Designing a minibinder for a bacterial winged helix-turn-helix transcriptional regulator

Target sequence: MSEKSIIGDKRLFYKFNISQRVLLKHVNREMTKKLGVPAIHTAALFYLLEHDGCLSKDLSQVLFQNKSATTTLVERMIKNGLISKTSSATDGRASHIFLTDKGHDIGERARPLVNDFNDELLEHFTTAELEVIHRFLDTIIEKYS

Starting binder sequence: PTKEDFYDLFSRAKKLATDIYMEGNANEEKDDELDKLYDQTYQAAYELGFSLIAVAAELNKPFRAFPYLLSQ

Co-folded model of the target and the binder:
């Protein structure tokens, strides 16, 4: 009988998956509650604060979304008044994405929230403990990339 | 559970996660439902001997932008 070490694998893998879900749920709830927009919109706004006028494909790359998912995201953000887009004069398939005043305001208001969230994660650990946590995560990334 | 049971749970989890995280339609009831669907999907995958890493890779797609967000 092929049997995985349920306790070992389930505890590490299970906790890794649960912690990611809990963090995502919390971040999304806080962004929605305090800013009126979901976290995925906030991620796009952060990129645009530094790269206003970027191509829609640039958003795809930074957010690790395929073209279809990016199109849907952009449409929702336009509907929410956060961005506008224009077609490229030289390539009708390319769209340039711009912040509205509302999008800029929300993006700037999101910065301290992200800072606070990150500070709260770190406050319970010493530097040595954080180094072990980083080594664990880096090992996974290196071995399975 | 059957393989069909797993794929039904899996499809429903992906659809609801998209609705919540990609479309911004979260509420407490949807969050609770998705938590249950995730637990049921992973339990079914475990019992059927499916790769939990492969299942997680698909279910975590709405989370792909979060490392970027949280690094800012």
């Amino acid at each position: 009988m092929s049997e995985k070490s349920i306790i070992g694998d389930k505890r590490l893998f299970y906790k890794f998956n649960i912690s990611q879900r809990v963090l995502l749920k919390h971040v999304n709830r806080e962004m929605t509650k305090k800013l009126g927009v979901p976290a995925i919109h906030t991620a796009a706004l952060f990129y645009l604060l530094e790269h206003d006028g970027c191509l829609s494909k640039d958003l795809s790359q930074v957010l690790f979304q395929n073209k279809s998912a990016t199109t849907t995201l952009v449409e929702r953000m336009i509907k929410n008044g956060l961005i506008s887009k224009t077609s490229s004069a030289t390539d009708g398939r390319a769209s340039h994405i711009f912040l509205t005043d509302k999008g800029h305001d929300i993006g700037e208001r999101a910065r301290p929230l992200v800072n606070d969230f990150n500070d709260e994660l770190l406050e319970h650990f010493t530097t040595a403990e954080l180094e072990v946590i980083h080594r664990f995560l880096d090992t996974i990334i290196e071995k399975y990339s | 559970p059957t393989k069909e049971d797993f794929y039904d749970l899996f499809s429903r989890a992906k659809k609801l996660a998209t609705d919540i995280y990609m479309e911004g339609n979260a509420n407490e009831e949807k969050d609770d439902e998705l938590d249950k669907l995730y637990d049921q999907t992973y339990q079914a995958a475990y019992e059927l001997g499916f790769s939990l890493i492969a299942v997680a890779a698909e279910l975590n797609k709405p989370f792909r932008a979060f490392p970027y967000l949280l690094s800012q």

Every structure here is computed rather than measured, so read each effect on binding as a prediction.

Trial 1. Problem: Would the D31Y and L70F variant bind more weakly than the starting binder, or more strongly? Solution: More strongly, the prediction says, and it becomes the working design. In binder helix 2, Tyr31 trades aspartate's salt bridge to target Arg29 for packing against that residue and a hydrogen bond to Asn28. In helix 3, Phe70 keeps target Val27 and Phe117, adds Val114 and loses a backbone hydrogen bond to Asn118. Both rings may cover more surface, but neither is tested alone.

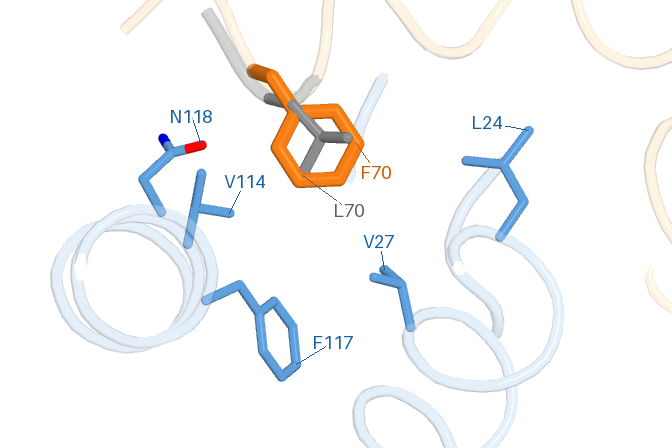
L70F near target Val27, Val114 and Phe117, with the old side chain gray, the new one orange and target residues blue. In every panel, a dashed line is a polar contact in that particular model; the text goes by what most predictions agree on, which may be fewer bonds.

Trial 2. Problem: If we make Y31F and N60V, do we lose affinity? Solution: Yes, predicted affinity falls, and the pair is dropped. Without its hydroxyl, binder residue 31 loses the hydrogen bond to target Asn28, and it also leaves Arg29. In binder helix 3, Val60 cannot replace asparagine's hydrogen bond to target Gln20. Either missing polar group could explain the decline.

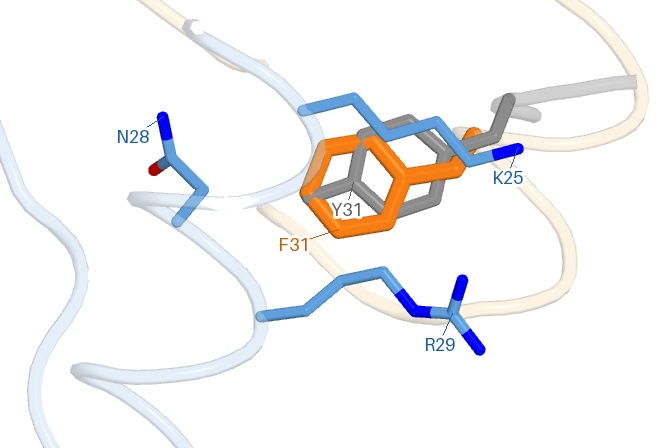
Y31F beside target Lys25, Asn28 and Arg29.

Trial 3. Problem: Could you say whether N25T with A65R is favourable for binding? Solution: It is predicted to be very unfavourable, and the working design stands. Beforehand, binder loop residue Asn25 hydrogen-bonds to target Arg76, and Ala65 in helix 3 rests against target Leu63. The variant cannot be placed reliably, so crowding by the long, charged arginine is only a guess.

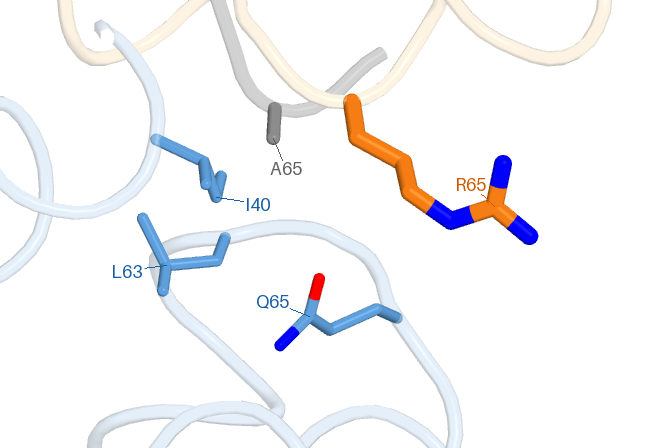
A65R with target Ile40, Leu63 and Gln65.

Trial 4. Problem: Would G24V, E28D and L69Y make binding weaker or stronger? Solution: Much weaker, by prediction, so none is kept. In the working design, loop residue Gly24 grazes the target, Glu28 in helix 2 pairs with target Arg29, and Leu69 in helix 3 sits among target Met31, Thr42, Ala43, Phe46 and Val114. A hydroxyl may suit that largely nonpolar pocket poorly, but no trustworthy structure emerges to show it.

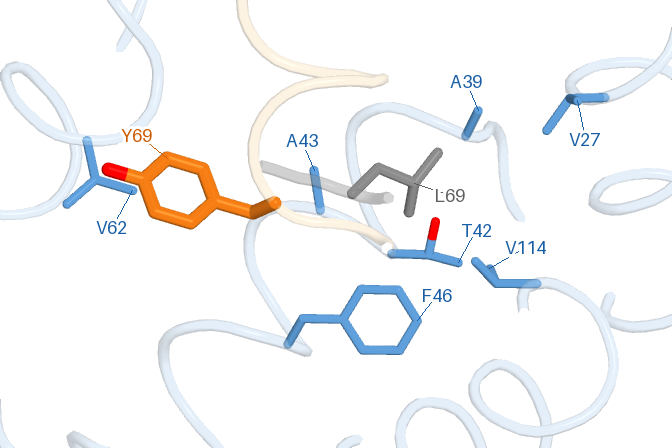
L69Y among target Thr42, Ala43, Phe46 and Val114.

Trial 5. Problem: Do Y21R and L52E cost us affinity? Solution: Yes, computed affinity drops sharply, and both are discarded. Tyr21 in binder helix 1 lies against target Lys25 and Asn28, while Leu52 in helix 3 brushes target Phe13. The variant's placement is uncertain, but a positive charge near lysine and a negative one near a nonpolar ring are both plausible liabilities.

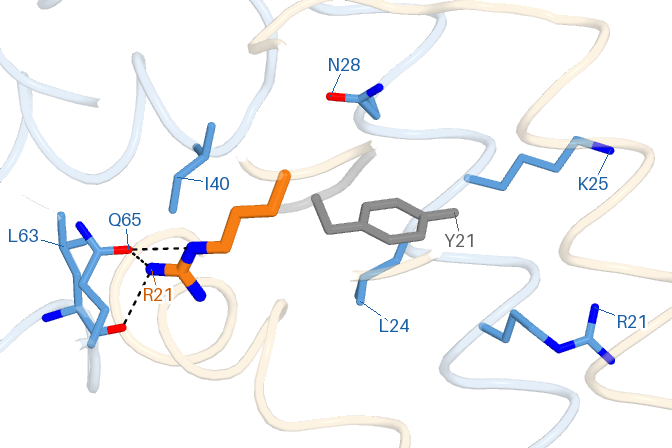
Y21R near target Leu24, Lys25 and Asn28.

Trial 6. Problem: Is the combination of Y21N, I53V and L69Y favourable? Solution: No, it is predicted to be strongly unfavourable and is set aside. It shrinks the binder side chains that meet target Lys25 and Asn28 (position 21) and Phe13 (position 53, helix 3), and again adds a hydroxyl at position 69. With no dependable model of the complex, the cause stays open.

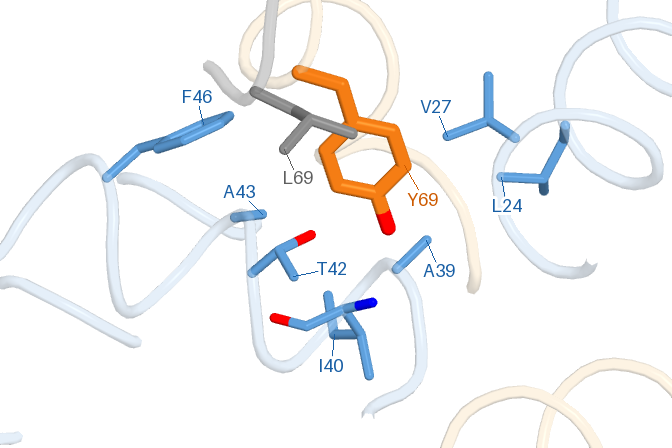
L69Y with target Val27, Ala39, Ala43 and Phe46.

Trial 7. Problem: Would the P67Q and L69F variant bind less tightly than the working design, or more? Solution: It is expected to bind more tightly, and both substitutions are carried forward. In binder helix 3, Gln67 reaches target Phe64, whereas proline has no consistent partner. Binder Phe69 retains leucine's contacts and adds target Val27. A ring without a hydroxyl may fill this pocket better, although Gln67 could share the credit.

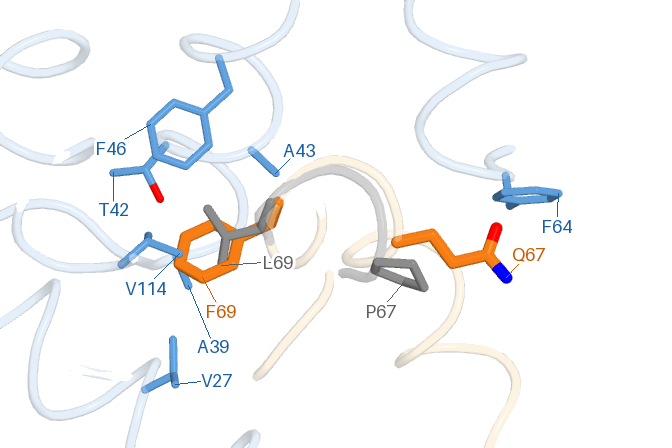
L69F and P67Q with target Val27, Phe46, Phe64 and Val114.

Trial 8. Problem: If we make E23P, L52F and R64H, does affinity fall? Solution: Yes, modelled affinity falls steeply, so the working design stays. Binder Pro23 keeps a backbone hydrogen bond to target Arg76, and binder His64 still meets target Phe64. Binder Phe52 keeps target Tyr14 and exchanges Ile6 for Phe13 and Asn17. These contacts do not explain the loss, though proline might strain the end of helix 1.

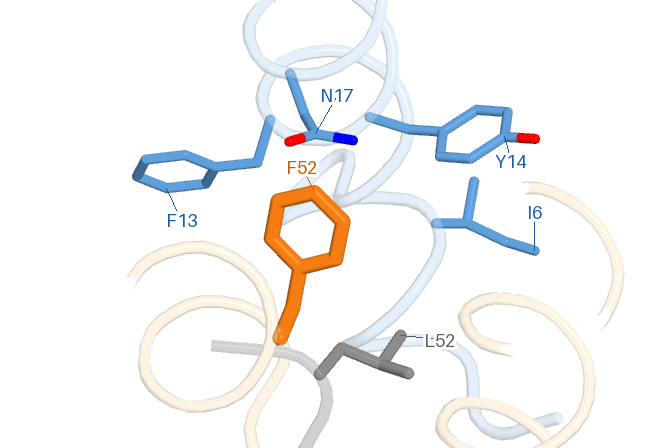
L52F beside target Ile6, Phe13, Tyr14 and Asn17.

Trial 9. Problem: Could you say whether M22Y with A26E favours binding? Solution: The prediction is unfavourable, and the pair is not adopted. In binder helix 1, Tyr22 touches target Gln65 just as methionine does, and loop residue Glu26 reaches target Thr32, beyond alanine's range. However, contacts with target Ile6, Tyr14 and Leu23 disappear elsewhere, which may outweigh that gain.

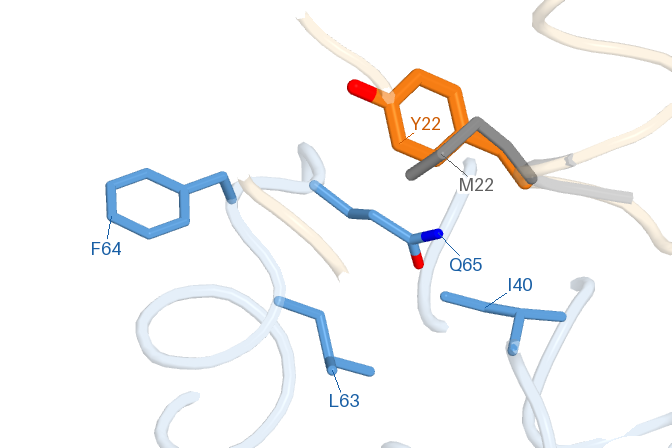
M22Y near target Ile40, Leu63, Phe64 and Gln65.

Trial 10. Problem: Would M22Y, A26E and A65P together weaken binding or strengthen it? Solution: They are predicted to strengthen it, and all three join the working design. Binder Pro65 adds target Ile40 and Gln65 to alanine's contact with Leu63. Binder Tyr22 now nestles against target Ile40 and Leu73, hydrogen-bonding to Gln65 and, through its backbone, to His41, while binder Glu26 again meets target Thr32. Only A65P separates this from trial 9, so proline makes the difference in this setting, perhaps by seating the binder so that Tyr22 fits.

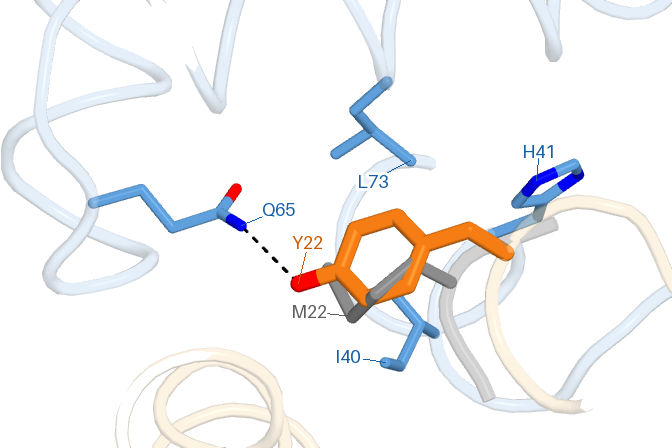
M22Y with target Ile40, His41, Gln65 and Leu73, the old binder laid onto the new pose.

Trial 11. Problem: Do we lose affinity with Y42H and F69S? Solution: Yes, the predicted loss is large, and neither is kept. In binder helix 2, His42 only skims target Asn17, against which tyrosine rests. Small, polar Ser69 holds none of phenylalanine's pocket contacts, and the binder shifts on the target. Emptying that pocket is a likely cause, though it is not isolated.

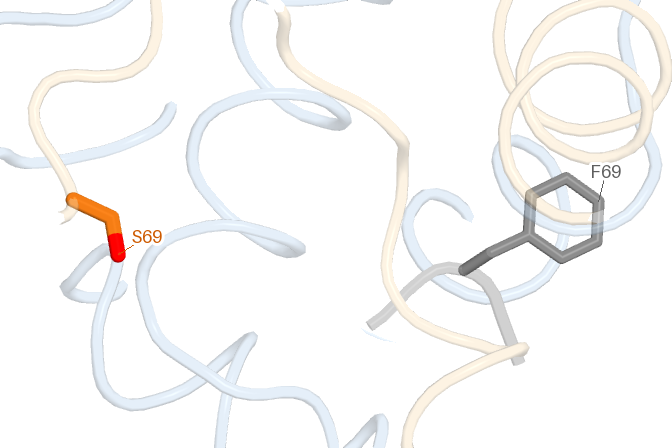
F69S, the old binder laid onto the new pose, with no target residue close enough to draw.

Trial 12. Problem: Are E28Q and Y31N favourable changes? Solution: No, they are computed to be highly unfavourable and are dropped. Binder Gln28 replaces salt bridges to target Lys25 and Arg29 with a hydrogen bond to Arg29. Binder Asn31 still touches target Lys25 but lets go of Asn28 and Arg29. Removing both a charge and a ring probably loosens the hold on this basic patch.

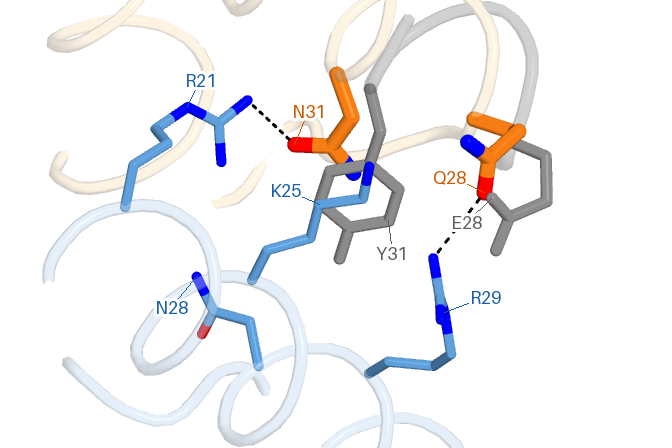
Y31N and E28Q beside target Lys25, Asn28 and Arg29.

Trial 13. Problem: Would the E26A and Y31D variant be a weaker binder or a stronger one? Solution: Weaker, by prediction, so the working design is unchanged. Both substitutions restore starting residues. Binder Ala26 loses target Thr32, and binder Asp31 regains its salt bridge to target Arg29 but gives up the bond to Asn28. Binder Glu28 also loses its salt bridges, suggesting that the neighbouring acids compete.

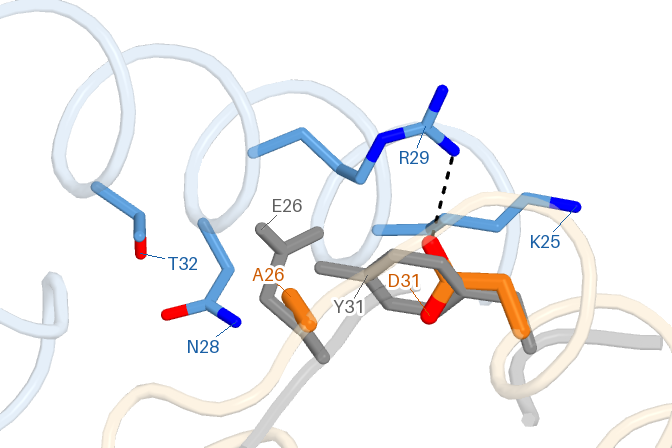
Y31D and E26A with target Lys25, Asn28, Arg29 and Thr32.

Trial 14. Problem: If we make E26P, N60F and F69Y, is affinity lost? Solution: Yes, expected affinity falls a long way, and the set is rejected. Binder Pro26 hardly reaches target Thr32, and Phe60 swaps the hydrogen bond to target Gln20 for packing there and on Asn17. Binder Tyr69 keeps most pocket contacts, but burying its hydroxyl may be costly. Every Tyr69 variant so far fares badly, though always alongside other substitutions.

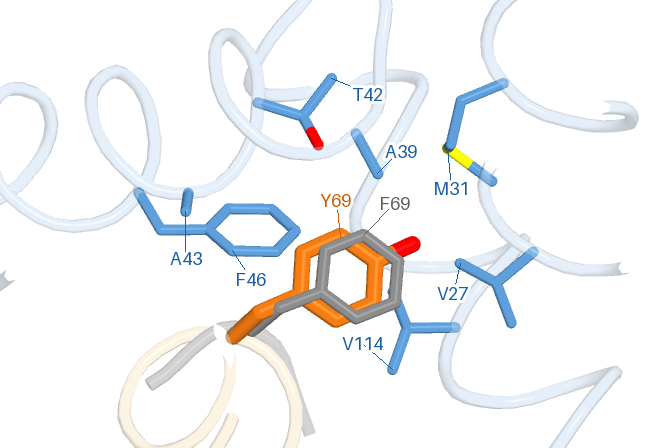
F69Y among target Val27, Met31, Phe46 and Val114.

Trial 15. Problem: Could you say whether Y22Q, P65T and F69L help binding? Solution: They are predicted to harm it greatly, and none is retained. Binder Gln22 gives up target Ile40, His41 and Leu73, making only a backbone hydrogen bond to Gln65. Binder Thr65 keeps just target Ile40, and Leu69 no longer reaches target Val27 or Ala39. Thinner packing at several sites probably adds up.

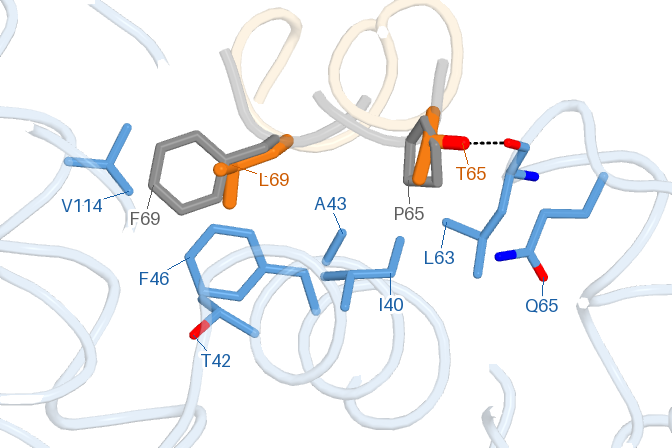
F69L and P65T with target Ile40, Phe46, Leu63 and Gln65.

Trial 16. Problem: Would Y38E and Y42D give weaker binding or stronger? Solution: Far weaker in the model, so both tyrosines stay. In binder helix 2, they lie against target Arg21 and Asn17 respectively. Both new acids form salt bridges with Arg21, but binder Asp35 and Asp39 lose theirs. The variant seems to sacrifice aromatic surface while crowding negative charge around an arginine that already has partners.

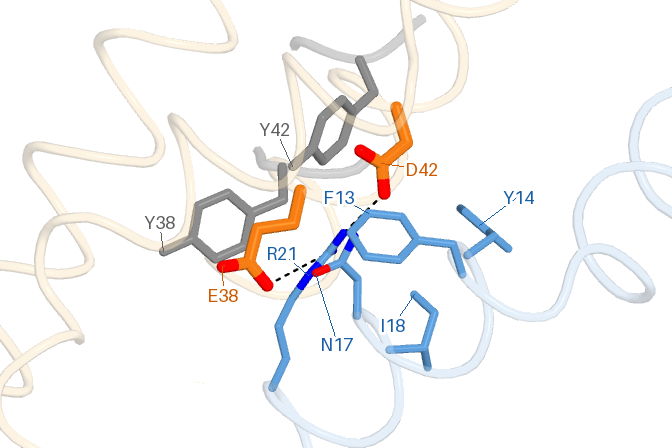
Y42D and Y38E near target Asn17 and Arg21.

Trial 17. Problem: Do Y21L and I53G cost affinity? Solution: Yes, predicted affinity drops heavily, and both are discarded. Binder Leu21 keeps target Asn28 and finds Ile40, but loses tyrosine's packing against Leu24 and Lys25 and its hydrogen bond to the Lys25 backbone. Binder position 53 only brushes target Phe13 either way, although glycine may destabilise helix 3.

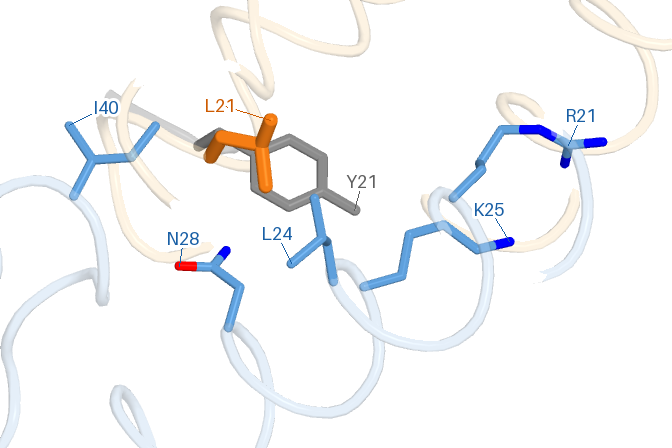
Y21L beside target Leu24, Lys25, Asn28 and Ile40.

The best design overall comes from trial 10. It carries M22Y, A26E, D31Y, A65P, P67Q, L69F and L70F, and is predicted to bind far better than the start.

Final binder sequence: PTKEDFYDLFSRAKKLATDIYYEGNENEEKYDELDKLYDQTYQAAYELGFSLIAVAAELNKPFRPFQYFFSQ

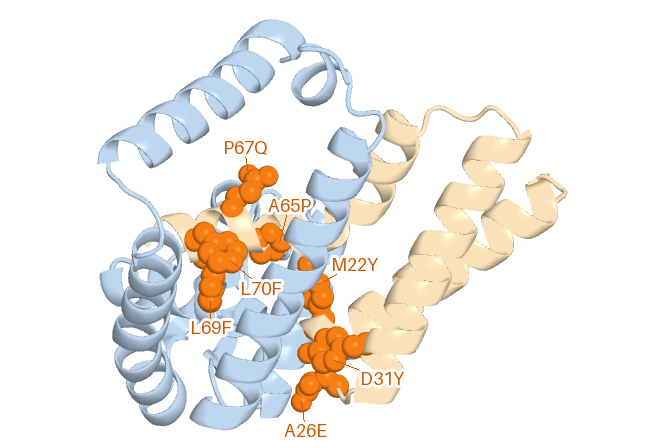
The whole final complex, with the target pale blue, the binder pale orange and side chains that differ from the start as orange spheres.

What does this target want from a binder? The predictions favour nonpolar rings at binder positions 69 and 70, against target Val27, Met31, Phe46, Val114 and Phe117. They favour binder Tyr22 when Pro65 accompanies it, both meeting target Ile40 and Gln65. Along the target helix from Asn17 to Arg29, they favour tyrosines at binder positions 21, 31, 38 and 42, a hydrogen-bonding side chain at 60, and acids at 28, 35 and 39 to pair with target Lys25, Arg29 and Arg21.

The predictions disfavour serine or tyrosine at binder position 69, replacing the interface tyrosines, and adding acids where the target's arginines are already paired. Because the substitutions come in groups, most of these single-position preferences remain inferences.